The binder covers a largely nonpolar surface on a winged helix-turn-helix transcriptional regulator from Ferrovibrio. This surface spans several helices and adjoining loops, with charged side chains around its rim. All structures and binding effects here are computed, and none has been measured.

Target sequence: MTNKITSATKPESHATALEDGCCTTGLPPAALAESLRPADEELAMLAKALGHPVRILILRNLLRIGACYFGKLADLLPVAPSTASQHLTILKDAGLVKGEIEGDRPCYCIDLEKLRRMQHLIGDL

Starting binder: SDDSDEDEIAAAVEEALLLVALGDFDKAIELLEEKEKNEPNEENKEAYEFWIELFKGARELKKARG

Backbone model:
């Protein structure tokens, strides 16, 4: 009934004890969390999508512009246009960017809610 | 070098995430700041800066809830 974890959140020892220059004990494998939560999967997917400097540059540029860019963002990037399109697709698939990468009027918007969601997920580690 | 810059940045971020999970948000940010300071490539420095700001925002959100 209760969701409060009191005893289980205090591992066998405090890591700050420093008796041997390592953590005082390793957690037994059975005490480790084995449930893969949707939040952990979401954070991993978002972190993987941000794991490239060109994809970071795309997001920084969108933030500086005011969240949306109307035009070929590839012209602002230090890679070939096909490579830029691949990076934009990765960001769009992760939900960090919205818009139309192809078509008559390409547009790209950063999803600020998703970025703040990622910050929330990091903070809940 | 022949190593991918993507791999180095990803490894640093993974280490920072581990530090946050171990309860040391400040050390995670310091690690990323040290990587950024020692990084010679300007685009890679800017990537580290983005991650640093993301972690700082996450720290502030955690403080606001705690």
């Amino acid at each position: 009934m209760t969701n409060k974890i009191t005893s289980a959140t205090k591992p066998e020892s405090h890591a700050t004890a420093l008796e041997d220059g390592c953590c005082t004990t390793g957690l037994p494998p059975a005490a480790l969390a084995e449930s893969l939560r949707p939040a952990d999967e979401e954070l991993a997917m978002l972190a993987k999508a941000l794991g490239h400097p060109v994809r970071i540059l795309i997001l920084r540029n969108l933030l500086r512009i005011g969240a949306c860019y109307f035009g070929k963002l590839a012209d602002l990037l230090p890679v070939a246009p096909s490579t830029a399109s691949q990076h934009l697709t990765i960001l769009k698939d992760a939900g960090l960017v919205k818009g139309e990468i192809e078509g008559d009027r390409p547009c790209y918007c950063i999803d600020l809610e998703k970025l703040r969601r990622m910050q929330h997920l990091i903070g809940d580690l | 070098s022949d190593d991918s810059d993507e791999d180095e940045i990803a490894a640093a971020v993974e280490e920072a995430l581990l530090l946050v999970a171990l309860g040391d948000f400040d050390k995670a940010i310091e690690l990323l700041e040290e990587k950024e300071k020692n990084e010679p490539n300007e685009e890679n420095k800017e990537a580290y800066e983005f991650w640093i700001e993301l972690f700082k925002g996450a720290r502030e959100l955690k403080k606001a809830r705690g």

The binder's helix 3 lies along this surface, with helices 1 and 2 adding contacts alongside. Each variant is made from, and compared with, the best design so far, called the template. Changes always refer to the binder.

## Variant 1

What do E43M, F50I, E53P and R65K do to helix 3?

Prediction: The variant ranks worse, with no reliable docking. In the template, the binder's F50 rests against target L50, I56 and L59. Isoleucine may cover them less well, and proline may disrupt the helix, but the effects cannot be separated.

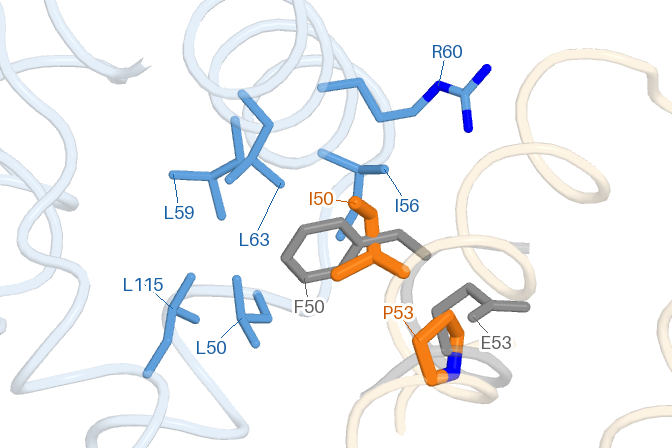
F50I and E53P near target L50, I56 and L59, with old side chains gray, new ones orange and target residues blue. Only one of the repeated predictions is pictured each time, with dashes for its possible hydrogen bonds; a bond that most other predictions lack is treated as absent in the text.

## Variant 2

How does helix 3 take E46M, W51E, F55Y and A58I?

Prediction: The set is predicted to be deleterious, and its placement is uncertain. Binder W51 lies against target A47, L50, I56 and M118, probably a costly place to bury glutamate. E46M also gives up a salt bridge to target R60.

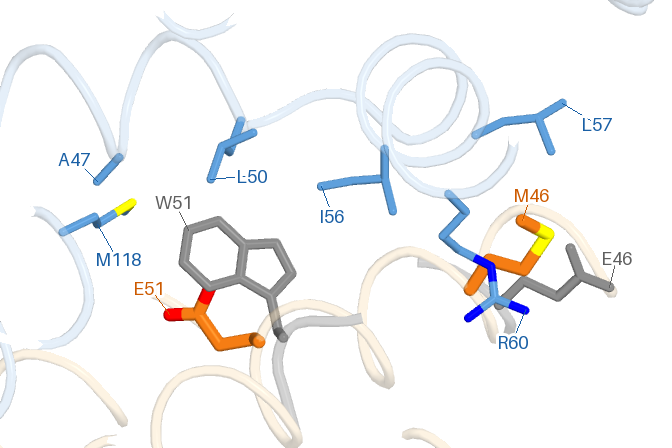
W51E and E46M overlaid on the template's pose, near target L50, I56 and R60.

## Variant 3

What follows from L17H and A21N in helix 1?

Prediction: This is a poorer predicted binder, without a dependable pose. Binder L17 touches target I122 and L125, while A21 grazes the latter. Polar replacements plausibly suit these hydrocarbon neighbours less well.

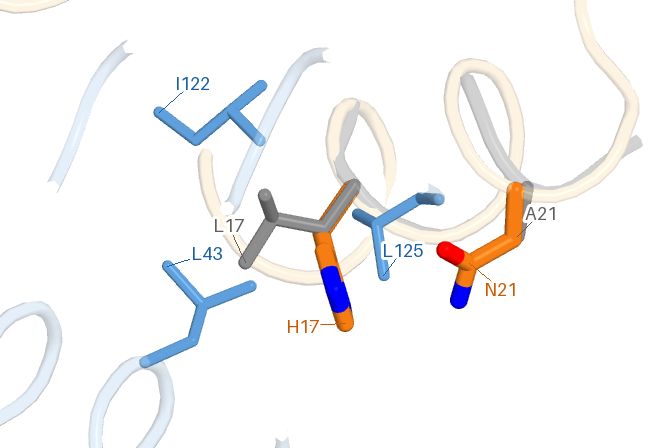
L17H and A21N overlaid on the template's pose, near target I122 and L125.

## Variant 4

Does F25Y, in helix 2, make a difference?

Prediction: It is predicted to impair binding. The phenylalanine sits against target I122 and G123. Tyrosine adds only a hydroxyl, yet no convincing complex emerges to show why that matters.

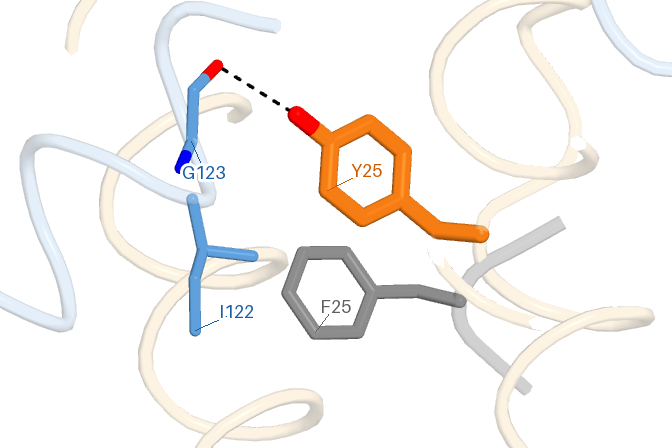
F25Y beside target I122 and G123.

## Variant 5

What about A21R in helix 1 with E46N in helix 3?

Prediction: The pair ranks better and enters the template. Binder R21 only brushes target L125, as alanine does. Binder N46 stays against target R60 but loses glutamate's salt bridge, so the contacts do not explain the gain.

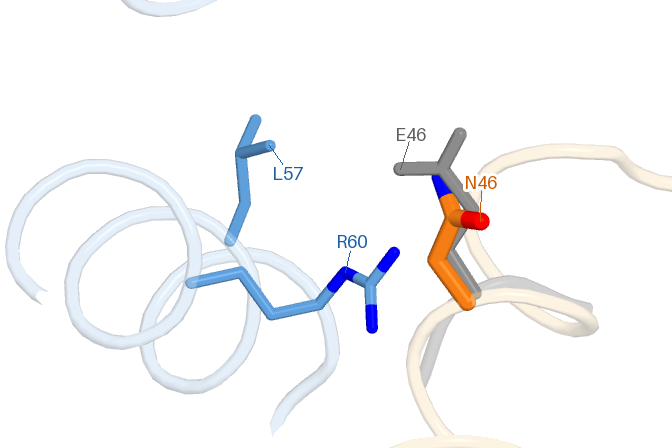
E46N beside target L57 and R60.

## Variant 6

What happens with E43L, early in helix 3?

Prediction: It is predicted to improve binding greatly, and is carried forward. Glutamate hardly reaches target P53, L57 and P78, whereas leucine settles against P53 and L57. Covering this nonpolar patch with an uncharged, greasy side chain is the likely benefit.

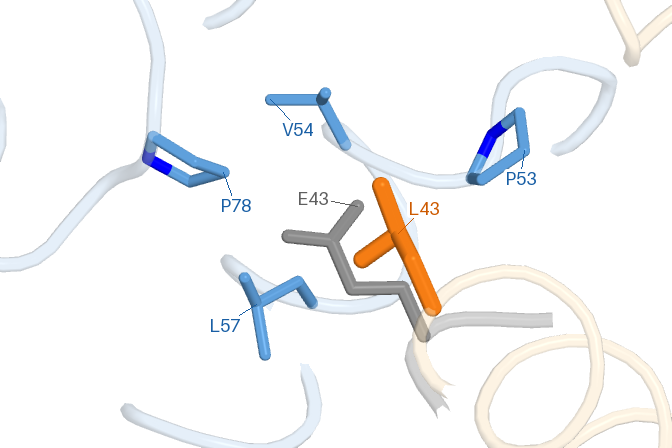
E43L among target P53, V54, L57 and P78.

## Variant 7

How do L17K in helix 1 and R65G in helix 3 fare?

Prediction: They are predicted to be very damaging, leaving the binder's position unresolved. Lysine brings charge to a contact with target I122 and L125. Glycine removes the salt bridge to target D124 and tends to loosen helices. Either could be responsible.

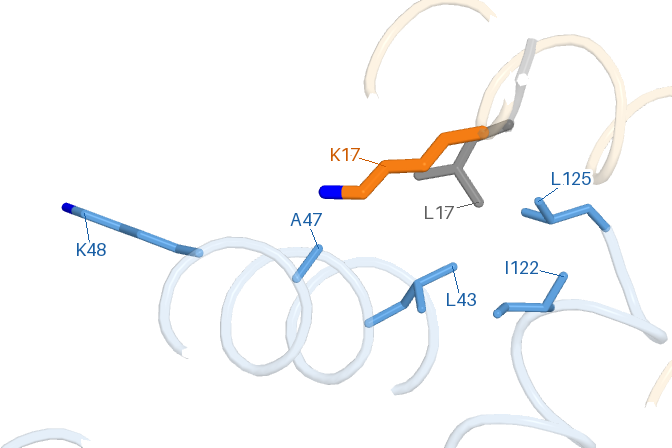
L17K overlaid on the template's pose, near target I122 and L125.

## Variant 8

What comes of L43D, F55L, A58G and K62A along helix 3?

Prediction: The variant ranks far worse and has no trustworthy pose. Aspartate returns a negative charge to the patch at target P53 and L57. The other changes shrink side chains that meet target Q119, I122 and G123, so packing may suffer at both ends.

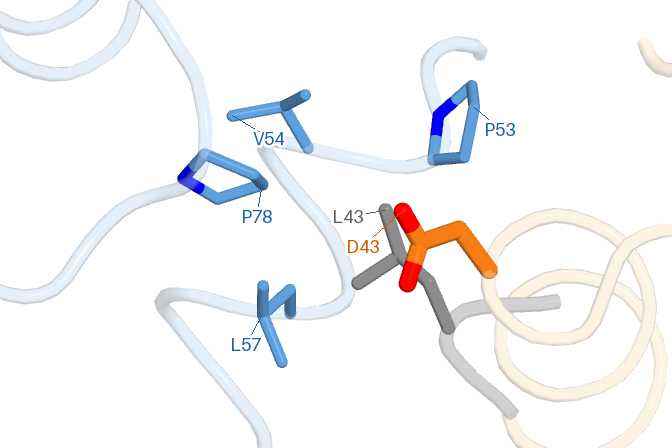
L43D near target P53, L57 and P78.

## Variant 9

How does F25Y behave in the present template?

Prediction: It is predicted to be strongly deleterious. Tyrosine hydrogen-bonds to the backbone of target G123, but its contact with target I122 goes, as does that of binder K62 with G123. The new bond apparently fails to repay the lost packing.

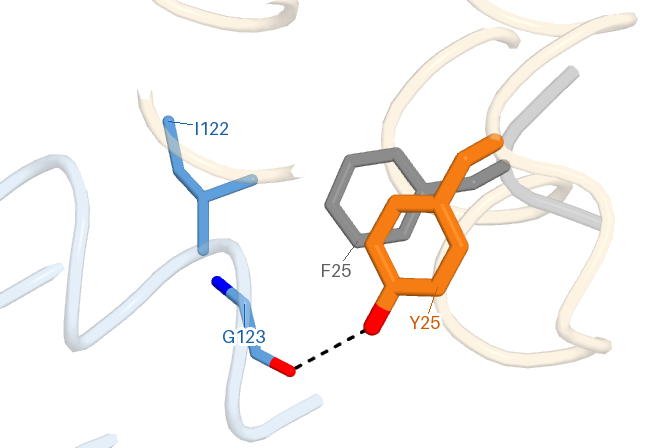
F25Y next to target I122 and G123.

## Variant 10

What results from I9V in helix 1 plus A47S, W51L and L61I in helix 3?

Prediction: The combination is predicted to be beneficial and becomes the template. Binder L51 keeps only target I56 of tryptophan's partners, S47 gives up target P53, and I61 still meets target Q119 and H120. Meanwhile, binder V9 and A10 reach target G51, binder V13 reaches target A47, and binder F50 adds target L115. The smaller side chain at 51 may let helix 1 sit closer, though no change is tested alone.

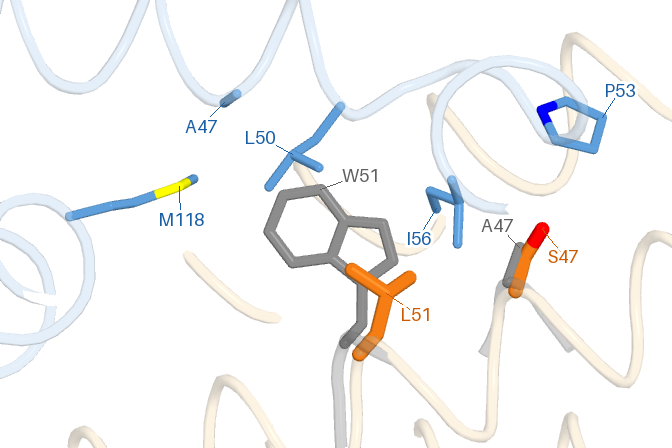
W51L and A47S near target A47, L50, I56 and M118.

## Variant 11

Do R21A in helix 1 and K56R in helix 3 matter?

Prediction: They are predicted to be roughly neutral, and the template stands. Alanine loosens the contact with target L125, which binder L17 picks up. Neither residue at binder position 56 holds a lasting target contact. This hints that E46N matters more than A21R in variant 5.

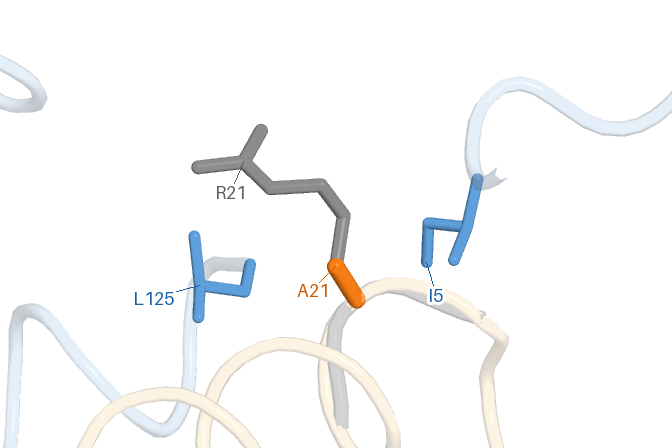
R21A near target I5 and L125, with the template overlaid on the variant's pose.

## Variant 12

What if V9Q and L17Y in helix 1 join N46R and R65S in helix 3?

Prediction: This is a much poorer predicted binder, with no clear docking. Glutamine makes the contact with target G51 and P53 polar, and tyrosine may crowd target I122. Arginine replaces a hydrogen bond to target R60 with possible repulsion, while serine cannot form the salt bridge to target D124.

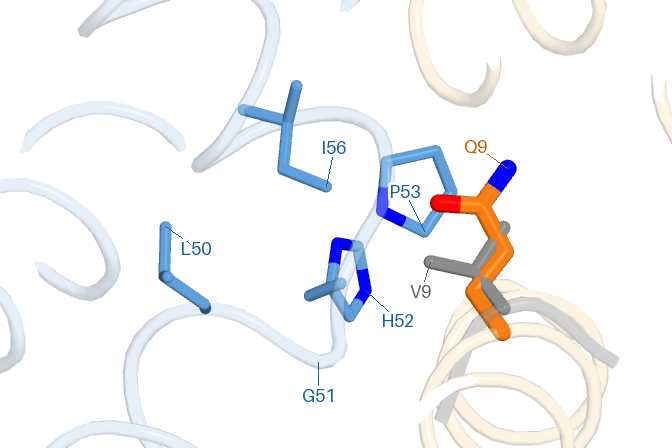
V9Q overlaid on the template's pose, near target G51, H52 and P53.

## Variant 13

What does L51Y do midway along helix 3?

Prediction: It ranks far worse. Tyrosine keeps target I56, adds target L50 and hydrogen-bonds to that residue's backbone, but binder V9 and A10 lose their target contacts. Earlier templates accommodate tryptophan here, so size alone is an incomplete explanation. This particular ring and hydroxyl may displace helix 1.

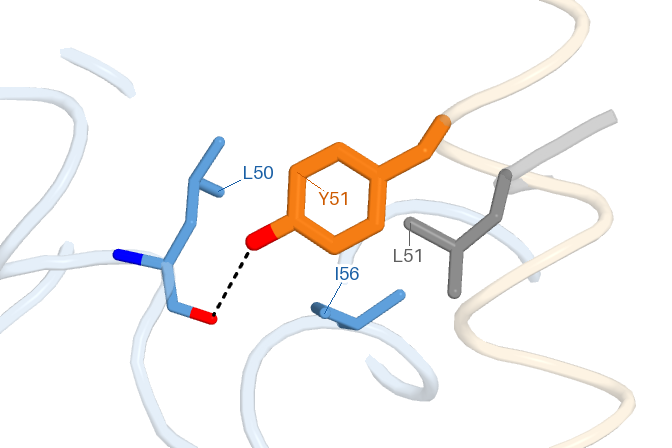
L51Y beside target L50 and I56.

## Variant 14

How about E6D and K62R, at opposite ends of the interface?

Prediction: The pair is predicted to be tolerated, with no real gain, and is not kept. Aspartate trades contact with target P53 for a hydrogen bond to target H52. Arginine adds hydrogen bonds to the backbone of target G123 and L125. At the rim, competition from water may make such bonds worth little.

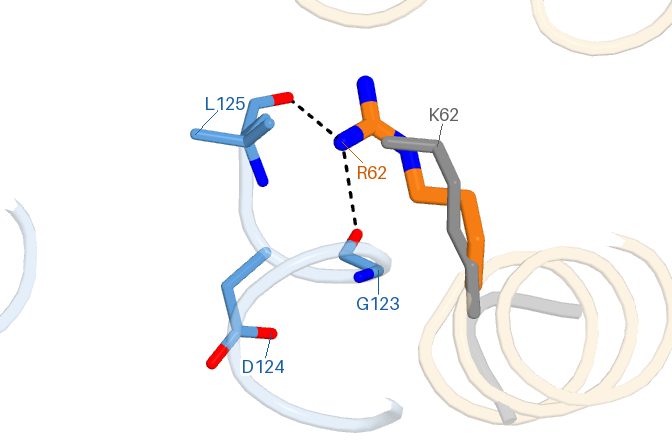
K62R near target G123, D124 and L125.

## Variant 15

What is the effect of N46Q, L51I, L54E and R65Q in helix 3?

Prediction: They are predicted to impair binding severely, and no pose is secure. Binder L54 nestles among target L115, M118, Q119 and I122, where burying a charge is probably costly. Losing the salt bridge to target D124 may contribute too.

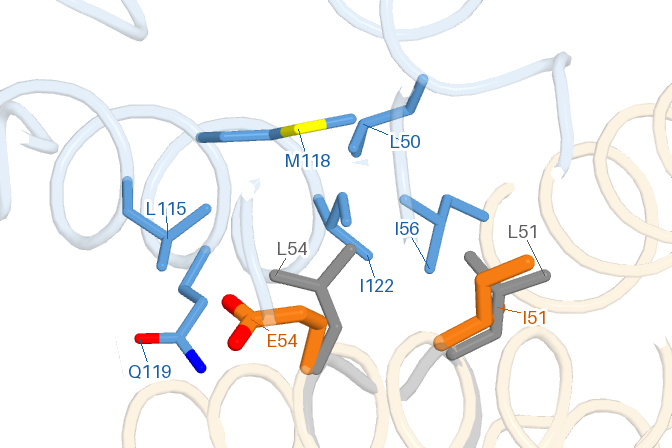
L54E and L51I overlaid on the template's pose, near target I56, L115, M118 and I122.

## Variant 16

Where do L43F, F50I, L54A and I61V leave helix 3?

Prediction: The variant ranks far worse, its docking in doubt. Binder F50 spans target L50, I56, L59, R60, L63 and L115. Shrinking both it and binder L54 could hollow out the interface, even though every replacement is nonpolar.

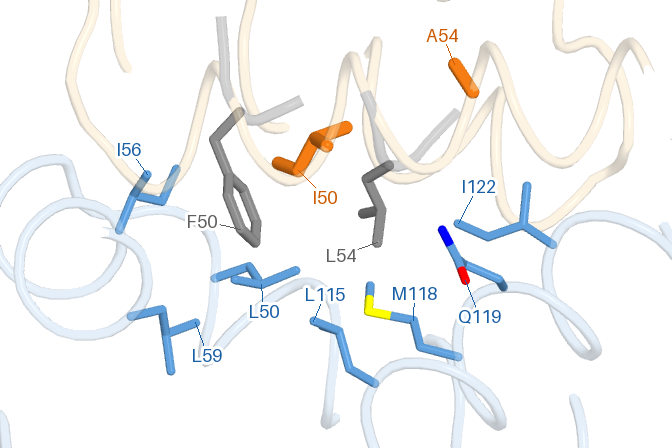
F50I and L54A overlaid on the template's pose, near target I56, L59, L115 and M118.

## Variant 17

What do S47H and L54N bring to helix 3?

Prediction: They are predicted to be highly damaging, with no settled pose. Histidine may crowd target I56, and asparagine puts a polar amide among target L115, M118 and I122. Every replacement of binder L54 accompanies a large drop, though always with other changes.

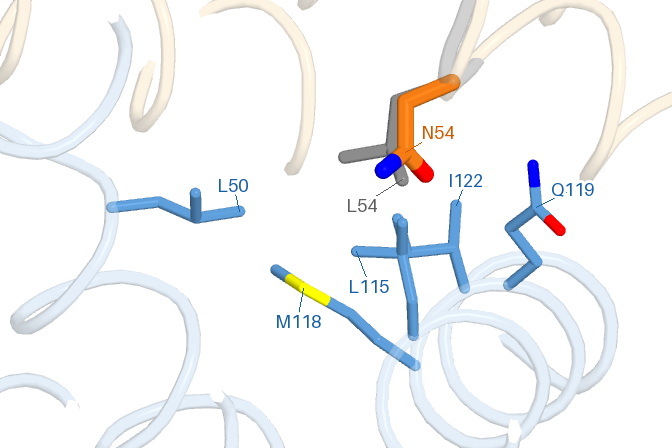
L54N overlaid on the template's pose, near target L115, M118 and I122.

## What the target wants

The best design is variant 10, which carries I9V, A21R, E43L, E46N, A47S, W51L and L61I. It ranks far better than the start, and its interface is confidently predicted.

Final binder: SDDSDEDEVAAAVEEALLLVRLGDFDKAIELLEEKEKNEPNELNKNSYEFLIELFKGAREIKKARG

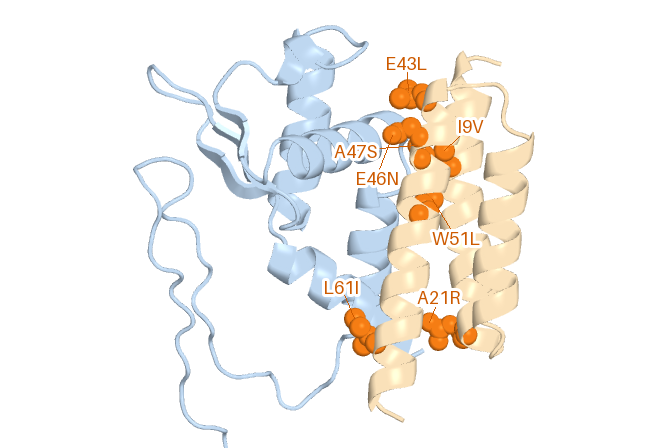
The final complex, with the target pale blue, the binder pale orange and side chains that differ from the start as orange spheres.

The predictions favor a nonpolar stripe along the binder's helix 3. The clearest gain is leucine at 43, covering target P53 and L57. Binder F50 and L54 fill the centre, while binder L17, V20, F25 and F55 surround target I122. Modest side chains at binder positions 9, 47 and 51 are favored as a group.

At the rim, the predictions favor keeping binder N46 by target R60 and binder R65 by target D124, although neither is tested alone. Binder positions 6, 21, 56 and 62 appear more forgiving.

They argue against tyrosine at binder positions 25 and 51 and, less directly, against charged or polar residues at 17, 43 and 54 or smaller ones at 50 and 54. On this surface, an extra hydrogen bond is not predicted to make up for lost nonpolar packing.